The target was a Toll/interleukin-1 receptor domain-containing protein from Pseudomonadota.

Target sequence: MSKEIFISHAVKDKALADAFVDLMVTAMGISADDIFCSSLEGMGIPSGADFVDHIKAAIQSPKAVVALITPNYLASQFCLCELGATWAMSHSLFPLLVKPLTFEDVKGVLTGAQLTEINSATRLSELRDQLNSTLGLTGKNTARWESKRDVFLKGLPKILKKLPSHQQVSAAAHAKVVSDLDDARQYIADQEADLEEKKDLITKLEKAKDKNEVAAIKRAYAVEADQLDQLETDLGLQLENLPKHVSYVACKEIGLQQRVKIDNFKDADLAEGLERAAGQQLIEIDDSGFCTLNSSHPLVKKMFKPLRVLKKFIDTASSETHEDFETEHETTLSLGNSDYWAIRLDNRLHRMSF

Starting minibinder: DDEEFRSLFIRIAKMVPGYNINKFLQVFQKFFMAMMQGDYDGMDALIDEALSLGDFSDEELELVEKFHELMKAKMKKRMEEFERRRRR

Predicted complex (target, then binder):
Amino acid sequence: MSKEIFISHAVKDKALADAFVDLMVTAMGISADDIFCSSLEGMGIPSGADFVDHIKAAIQSPKAVVALITPNYLASQFCLCELGATWAMSHSLFPLLVKPLTFEDVKGVLTGAQLTEINSATRLSELRDQLNSTLGLTGKNTARWESKRDVFLKGLPKILKKLPSHQQVSAAAHAKVVSDLDDARQYIADQEADLEEKKDLITKLEKAKDKNEVAAIKRAYAVEADQLDQLETDLGLQLENLPKHVSYVACKEIGLQQRVKIDNFKDADLAEGLERAAGQQLIEIDDSGFCTLNSSHPLVKKMFKPLRVLKKFIDTASSETHEDFETEHETTLSLGNSDYWAIRLDNRLHRMSF
Amino acid sequence: DDEEFRSLFIRIAKMVPGYNINKFLQVFQKFFMAMMQGDYDGMDALIDEALSLGDFSDEELELVEKFHELMKAKMKKRMEEFERRRRR
């Protein structure tokens, strides 16, 4: 079994990672062959295989994982996936907080982890002791450690100043993102409390009437056509509390596996409606104008389970069910079919151009 | 445990269609954040979203369900370990 150490870092932070690795090699006697660094900065549209190859070292069984938590790290979806996977594996994870980040900047991301400030001589010595214990190394030669530690710390501000940024992040832009995250968490907490109160009320009403038992019995004995109607109703109830543009994006993204692009010249009314939905945080619009559903919004979240259940039912339904639907409605029973959506799920879509 | 997680995660990552990789990556990142925050309902919703983004066989759906339950178990264990260390 190798004594592997994995350094999780953003690609843009290579100079920082190299300096930290040099500290470990020269000051702790760790073989460079036992230290692995990998991370891939987002490069647009990587494949699933590229994603797997990128994080493969992090999810192997290293003895220790050191995560260099910088603004570049937090901006990288790959790094955050590595961090989460490493955390889930219960390996010895050592997240190092790098200036200018503070504990408050990462509180929501790393709630269940102890953080070490890389800029602190005392904290680095504590890290050394923890790494030695984890790796089965002796803690000898403290004078050499302290000398190399102090050289690393003296050089650190220059290294950090020279790190490239993928996107220039002003203090105002960073504060905005943190504030938006806190607002979203508060909104979710408030909605969860309201939902729990309503669930309690529904439970009391159902005990008096036994309506859940009736619904479950109906599903168990219903013919496929009745089952389809019920599943369409379950999804439709979630959709009717949302603007029709959410259904439009859902049809395109999930049913057709196509991205929706805003185009004022092609359809100004659609573009305006998509921008309104984005302003309500129901969809997200990227820098190129492509829309996606915002899965973090509580109302959008509620549609995905009914949608998944309906999708599985359609995918496994008998050929007779498909044929009967096509005969009755003169269109295909498919979530990739906009006519199906308009007829059975959200009739507001009849007036929209696909 | 760790080997099961590694195998499941690699297999799930290979299921991701290249066309939708940015959306799946966003969902995976949010899923791990929800797990580290102890947000079970957030994890459930994100799994449902991920499964809505592609066509998956019954075997693939069972794989994702196994992964999801394993992550909930690991979250519980990690939070318990963290609480024990804070008490000393």

Effects on binding were inferred from modelled complexes, so structures and outcomes alike were computed, not measured.

## Candidate 1: F9T, N22I, M35Y

F9T shrank a helix 1 residue that lay against target F51, I55 and I59. In helix 2, N22I replaced a hydrogen-bond partner of the target's G44 backbone, and M35Y enlarged a residue touching target W87 and A88. The candidate ranked lower than the starting design and could not be placed reliably on the target. Losing an aromatic ring from a hydrophobic patch was one plausible cause.

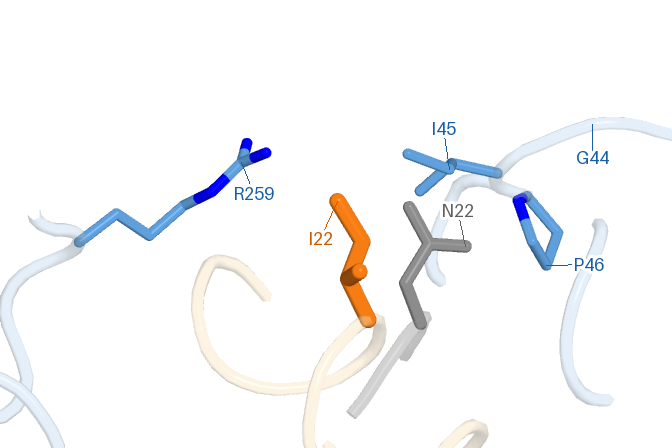
N22I, with the old side chain in gray, the new one in orange, and target G44, I45, P46 and R259 in blue. The close-ups each come from a single predicted structure, whose polar contacts are dashed; a bond that most other predictions lack is treated as absent in the text.

## Candidate 2: I10K, I21F, R78Q

I10K put a charge beside target I59, and I21F added bulk against the target's I45–S47 loop. R78Q changed a helix 4 residue that rested on target W87 and hydrogen-bonded to its backbone. Together they ranked lower. With no dependable model of the complex, the loss could not be traced to one substitution.

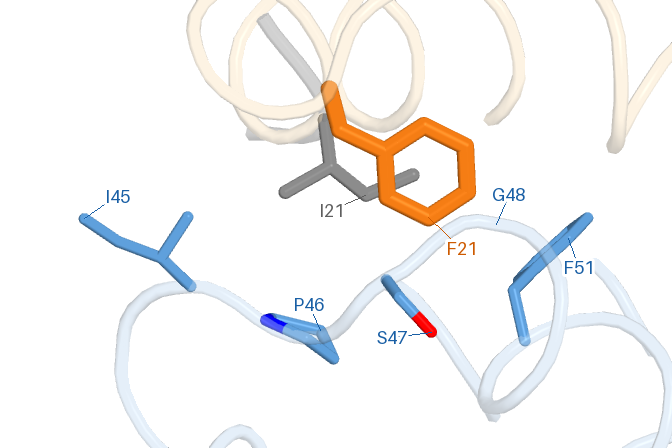
I21F laid onto the earlier pose, near target I45, P46, S47 and F51.

## Candidate 3: D2Q, R6W, G54H

In helix 1, D2 touched target M89, while R6 hydrogen-bonded to target S61 and the I59 backbone. The backbone of binder loop residue G54 bonded to target K311. Introducing D2Q, R6W and G54H gave a lower ranking and an uncertain placement. Tryptophan probably could not reproduce arginine's hydrogen bonds, though the other changes may also have mattered.

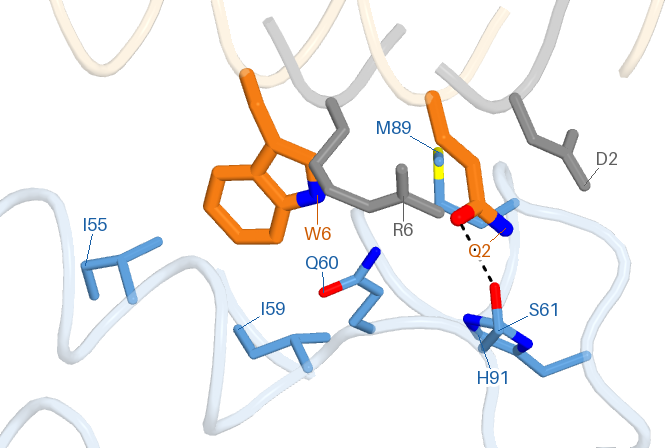
R6W and D2Q beside target I59, S61 and M89.

## Candidate 4: Q37Y, G54A

Q37Y replaced a helix 2 glutamine bonded to the target's G108 backbone, and G54A added a methyl group near target K311. This pair ranked lower, without a convincing docked arrangement. The binder's loop may have needed glycine's flexibility, but G54 was never changed alone.

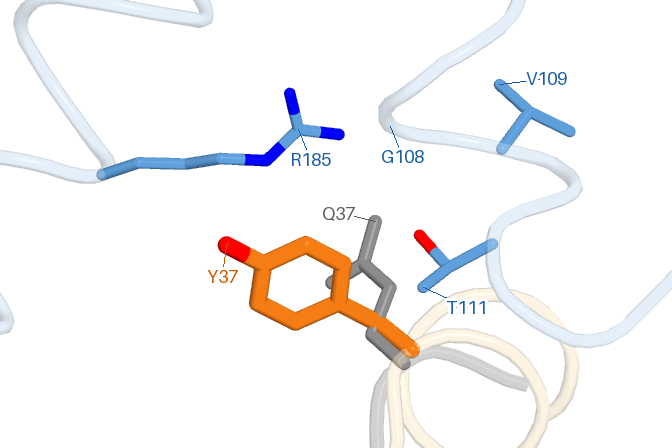
Q37Y laid onto the earlier pose, near target G108, V109 and T111.

## Candidate 5: L25E

L25E put a carboxylate in helix 2, where leucine nestled against target F51, Q77 and F78. On its own, it ranked lower. No reliable complex emerged, most likely because burying a charge against aromatic rings is costly.

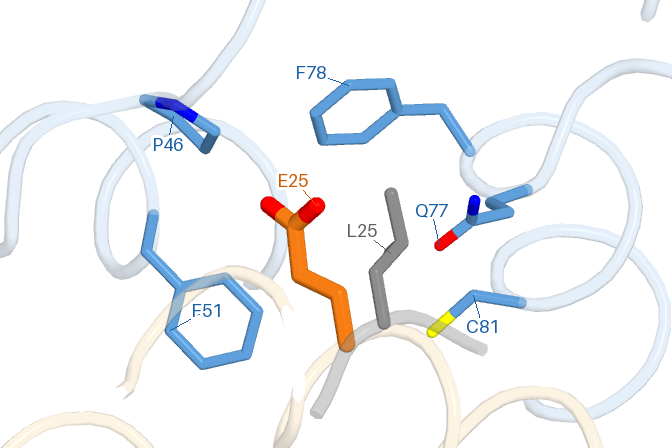
L25E among target F51, Q77, F78 and C81.

## Candidate 6: A13I

A13I enlarged a helix 1 alanine that touched target F51. The ranking hardly moved, so the starting design remained the current lead. Isoleucine reached target V52 and I55 as well as F51, which suggested spare room here, but the added contact brought no clear benefit.

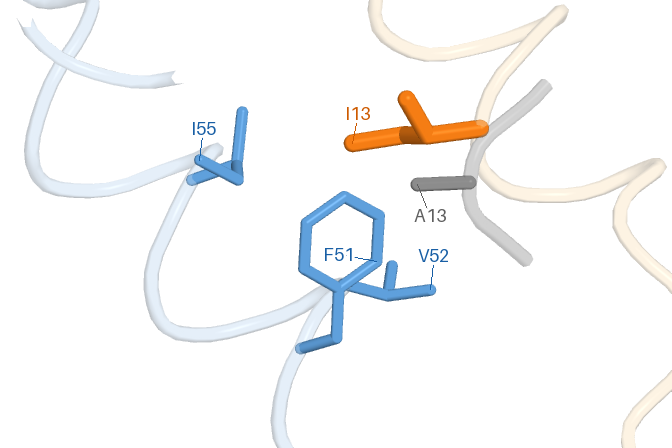
A13I facing target F51, V52 and I55.

## Candidate 7: L25S, F32V

L25S and F32V shortened two helix 2 side chains, the first lying against target F51, Q77 and F78, the second across target C81, G84 and A85. The result ranked below the current lead, and its position on the target was unresolved. Too much hydrophobic surface had probably been removed.

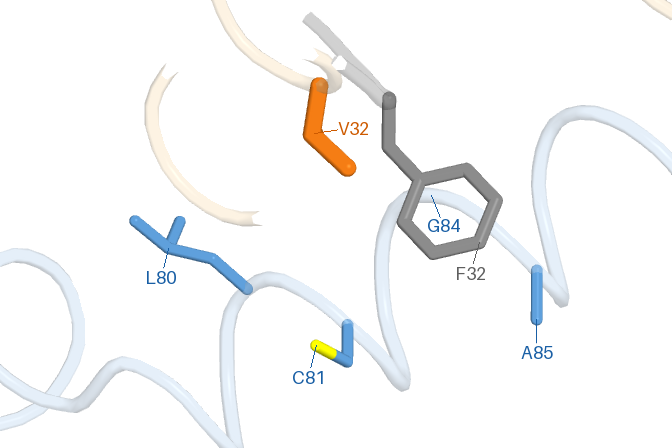
F32V over target L80, C81, G84 and A85.

## Candidate 8: F5W

In helix 1, F5 sat on target A88 and M89, and F5W offered them a larger ring. It ranked lower, with no trustworthy placement. The site may have been too tight for an indole.

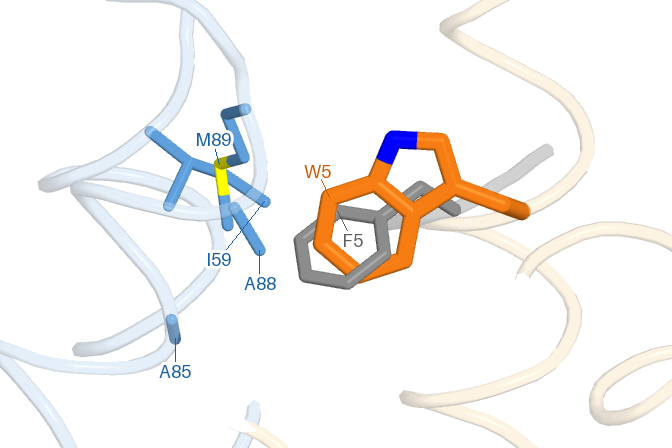
F5W near target I59, A85, A88 and M89.

## Candidate 9: Q26S

Q26S shortened a helix 2 glutamine that hydrogen-bonded to target E284. This candidate ranked higher and became the current lead. Serine gave up that bond and only grazed target Q77, so the contacts did not explain the gain. Perhaps a smaller side chain let the helix settle more easily.

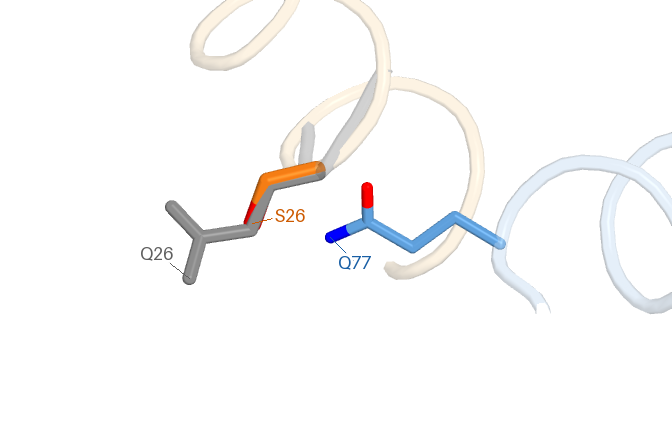
Q26S near target Q77, with the old binder laid onto the new pose.

## Candidate 10: Q29S, M35A, R78K

Q29S trimmed a helix 2 residue touching target Q77 and L80, and M35A trimmed another touching target W87 and A88. R78K altered the helix 4 arginine that bonded to the target's W87 backbone and leaned on W87 and S90. The combination ranked higher, and all three were carried forward.

S29 kept both neighbours, A35 just brushed target W87, and K78 retained the backbone bond while contacting target W87 and A88. Less crowding along helix 2 was a possible reason, though no substitution was isolated.

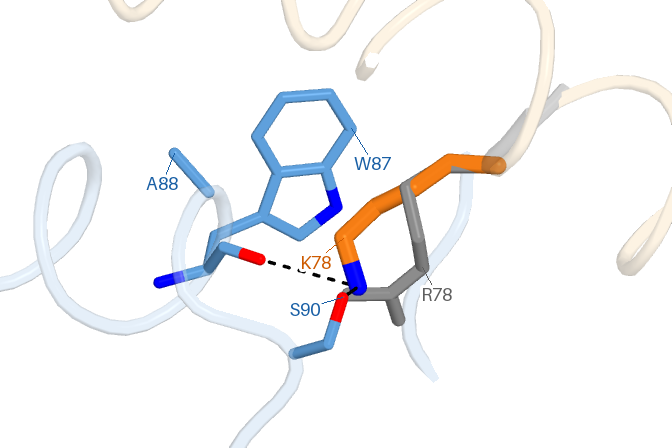
R78K beside target W87, A88 and S90, with the old binder laid onto the new pose.

## Candidate 11: I10M, S29A, S52L

I10M changed a contact with target K56 and I59, and S29A removed a hydroxyl beside target Q77 and L80. In helix 3, S52L enlarged a serine that skimmed target I254, R308 and K311. The set ranked lower.

L52 packed more fully, adding target L307, while A29 kept its partners and M10 traded target K56 for V52. Binder Q37 lost its bond to the target's G108 backbone, although binder D2 gained one to target S90. These mixed changes offered no clear cause.

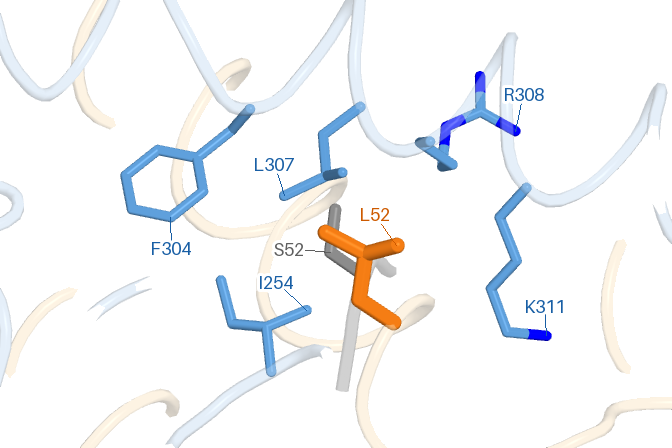
S52L among target I254, L307, R308 and K311.

## Candidate 12: P17A, F28L

P17A replaced a helix 1 proline with no consistent target contact, and F28L replaced a helix 2 ring that scarcely reached target C81. Ranking higher, this candidate took over as the current lead.

A17 now met target G48, and L28 sat against target C81. Binder D2 also gained a bond to the target's S90 backbone, and binder F9 picked up target I59. Removing proline may have regularized the helix, or leucine may have fitted better; their effects could not be separated.

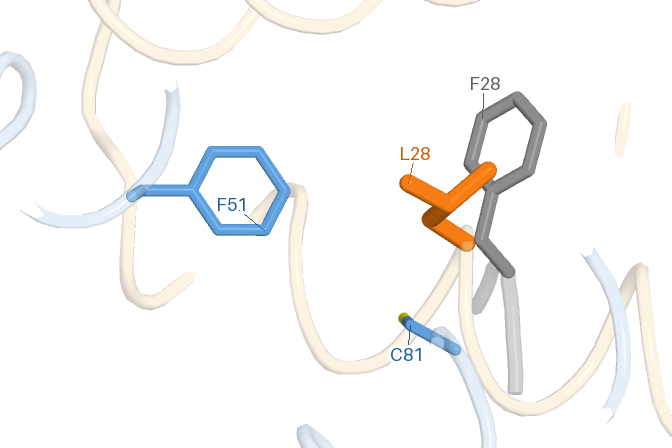
F28L beside target F51 and C81.

## Candidate 13: I21L, K78R

I21L reshaped a helix 2 contact with target F51, while K78R restored arginine where lysine engaged target W87 and A88. The candidate ranked about level with the current lead and was not kept. L21 added target P46 and R78 preserved the bond to target W87, but binder D2 lost target S90. Either basic residue seemed acceptable at position 78, unless the substitutions offset each other.

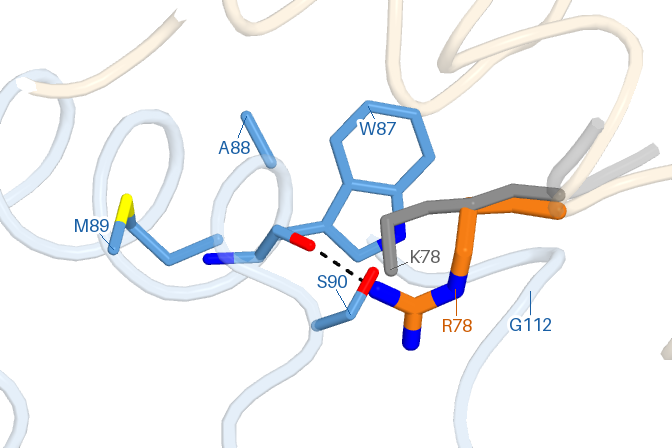
K78R near target W87, A88 and S90.

## Candidate 14: N22Q

N22Q lengthened a helix 2 amide resting on target I45. The ranking was essentially unchanged, and asparagine stayed. Glutamine kept the contact, while salt bridges from binder K30 to target E284 and binder D39 to target K301 disappeared, hinting that they contributed little.

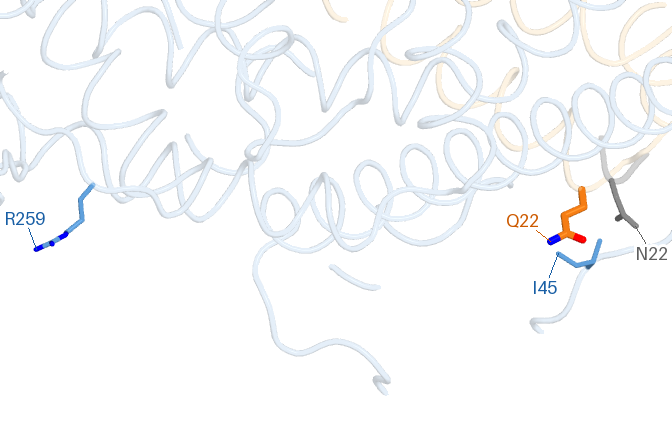
N22Q near target I45 and R259.

## Candidate 15: F9V, K14N, F32V

F9V removed a ring from target I55, I59 and A85, and F32V removed one from target C81, G84 and A85. K14N neutralized a helix 1 lysine touching target V52, close to the like charge of target K56. This trio ranked lower.

Of their target partners, V9 kept only I59, V32 only G84, and N14 still touched V52. Binder D2 also lost contacts. Lost aromatic packing probably outweighed any relief of repulsion, consistent with candidates 1 and 7.

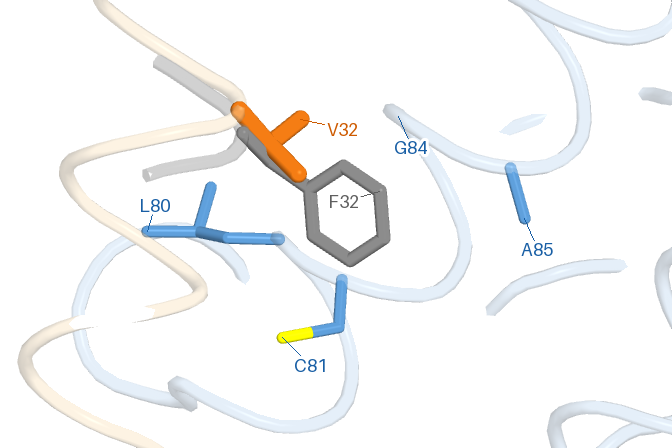
F32V opposite target C81, G84 and A85.

## Candidate 16: S26A, E49Q

S26A changed the serine that grazed target Q77. E49Q neutralized a helix 3 glutamate that bonded to target S295, lay on target F304 and sat near the negative charge of target E253. The pair ranked about the same and was not adopted. A26 still made only light contact, while Q49 kept its contacts and added a hydrogen bond to target E253. Why that apparently better pairing brought no gain was unclear.

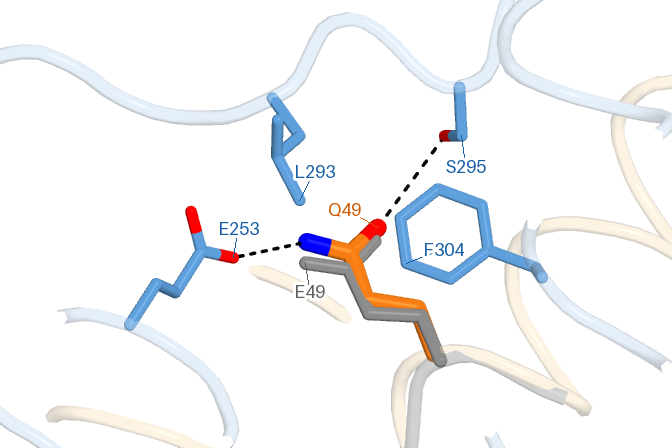
E49Q among target E253, L293, S295 and F304.

## The final design and what the predictions favored

Candidate 12 was the best overall, ranking far higher than the start, with a confidently predicted interface. It carried P17A, Q26S, F28L, Q29S, M35A and R78K.

Final sequence: DDEEFRSLFIRIAKMVAGYNINKFLSVLSKFFMAAMQGDYDGMDALIDEALSLGDFSDEELELVEKFHELMKAKMKKKMEEFERRRRR

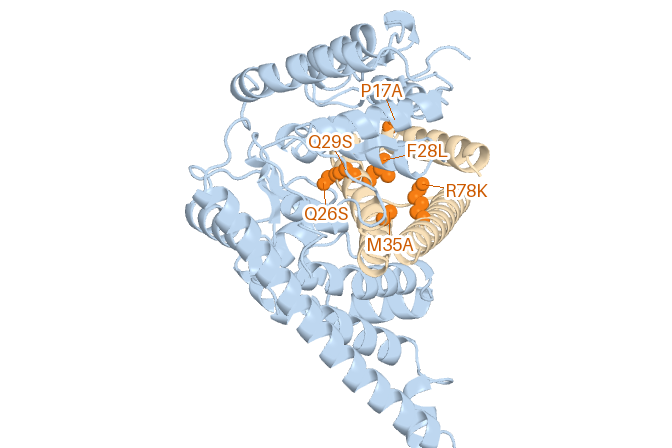
The final complex, with the target pale blue, the binder pale orange and the side chains that differ from the start as orange spheres.

The predictions favored a hydrophobic binder face over target F51, I55 and I59 and the target helix from Q77 to A88. That meant phenylalanine at binder position 5, leucine at 25 and, judging from combined substitutions, phenylalanine at 9 and 32. Binder M36, M71 and M75 surrounded target W87 but were never varied.

Around this core, the favored designs had a small residue at binder position 26 and, as grouped changes, serine at 29 with alanine at 35, and alanine at 17 with leucine at 28. Basic residues at 6 and 78 supplied hydrogen bonds to the target backbone, while the untested binder D48 and D55 paired with target R308 and K311.

The predictions argued against a charge at binder position 25, tryptophan at 5, and combinations that shrank F9 or F32. Extra packing at 13 or 52, or a new hydrogen bond at 49, did not lift the candidates that carried them.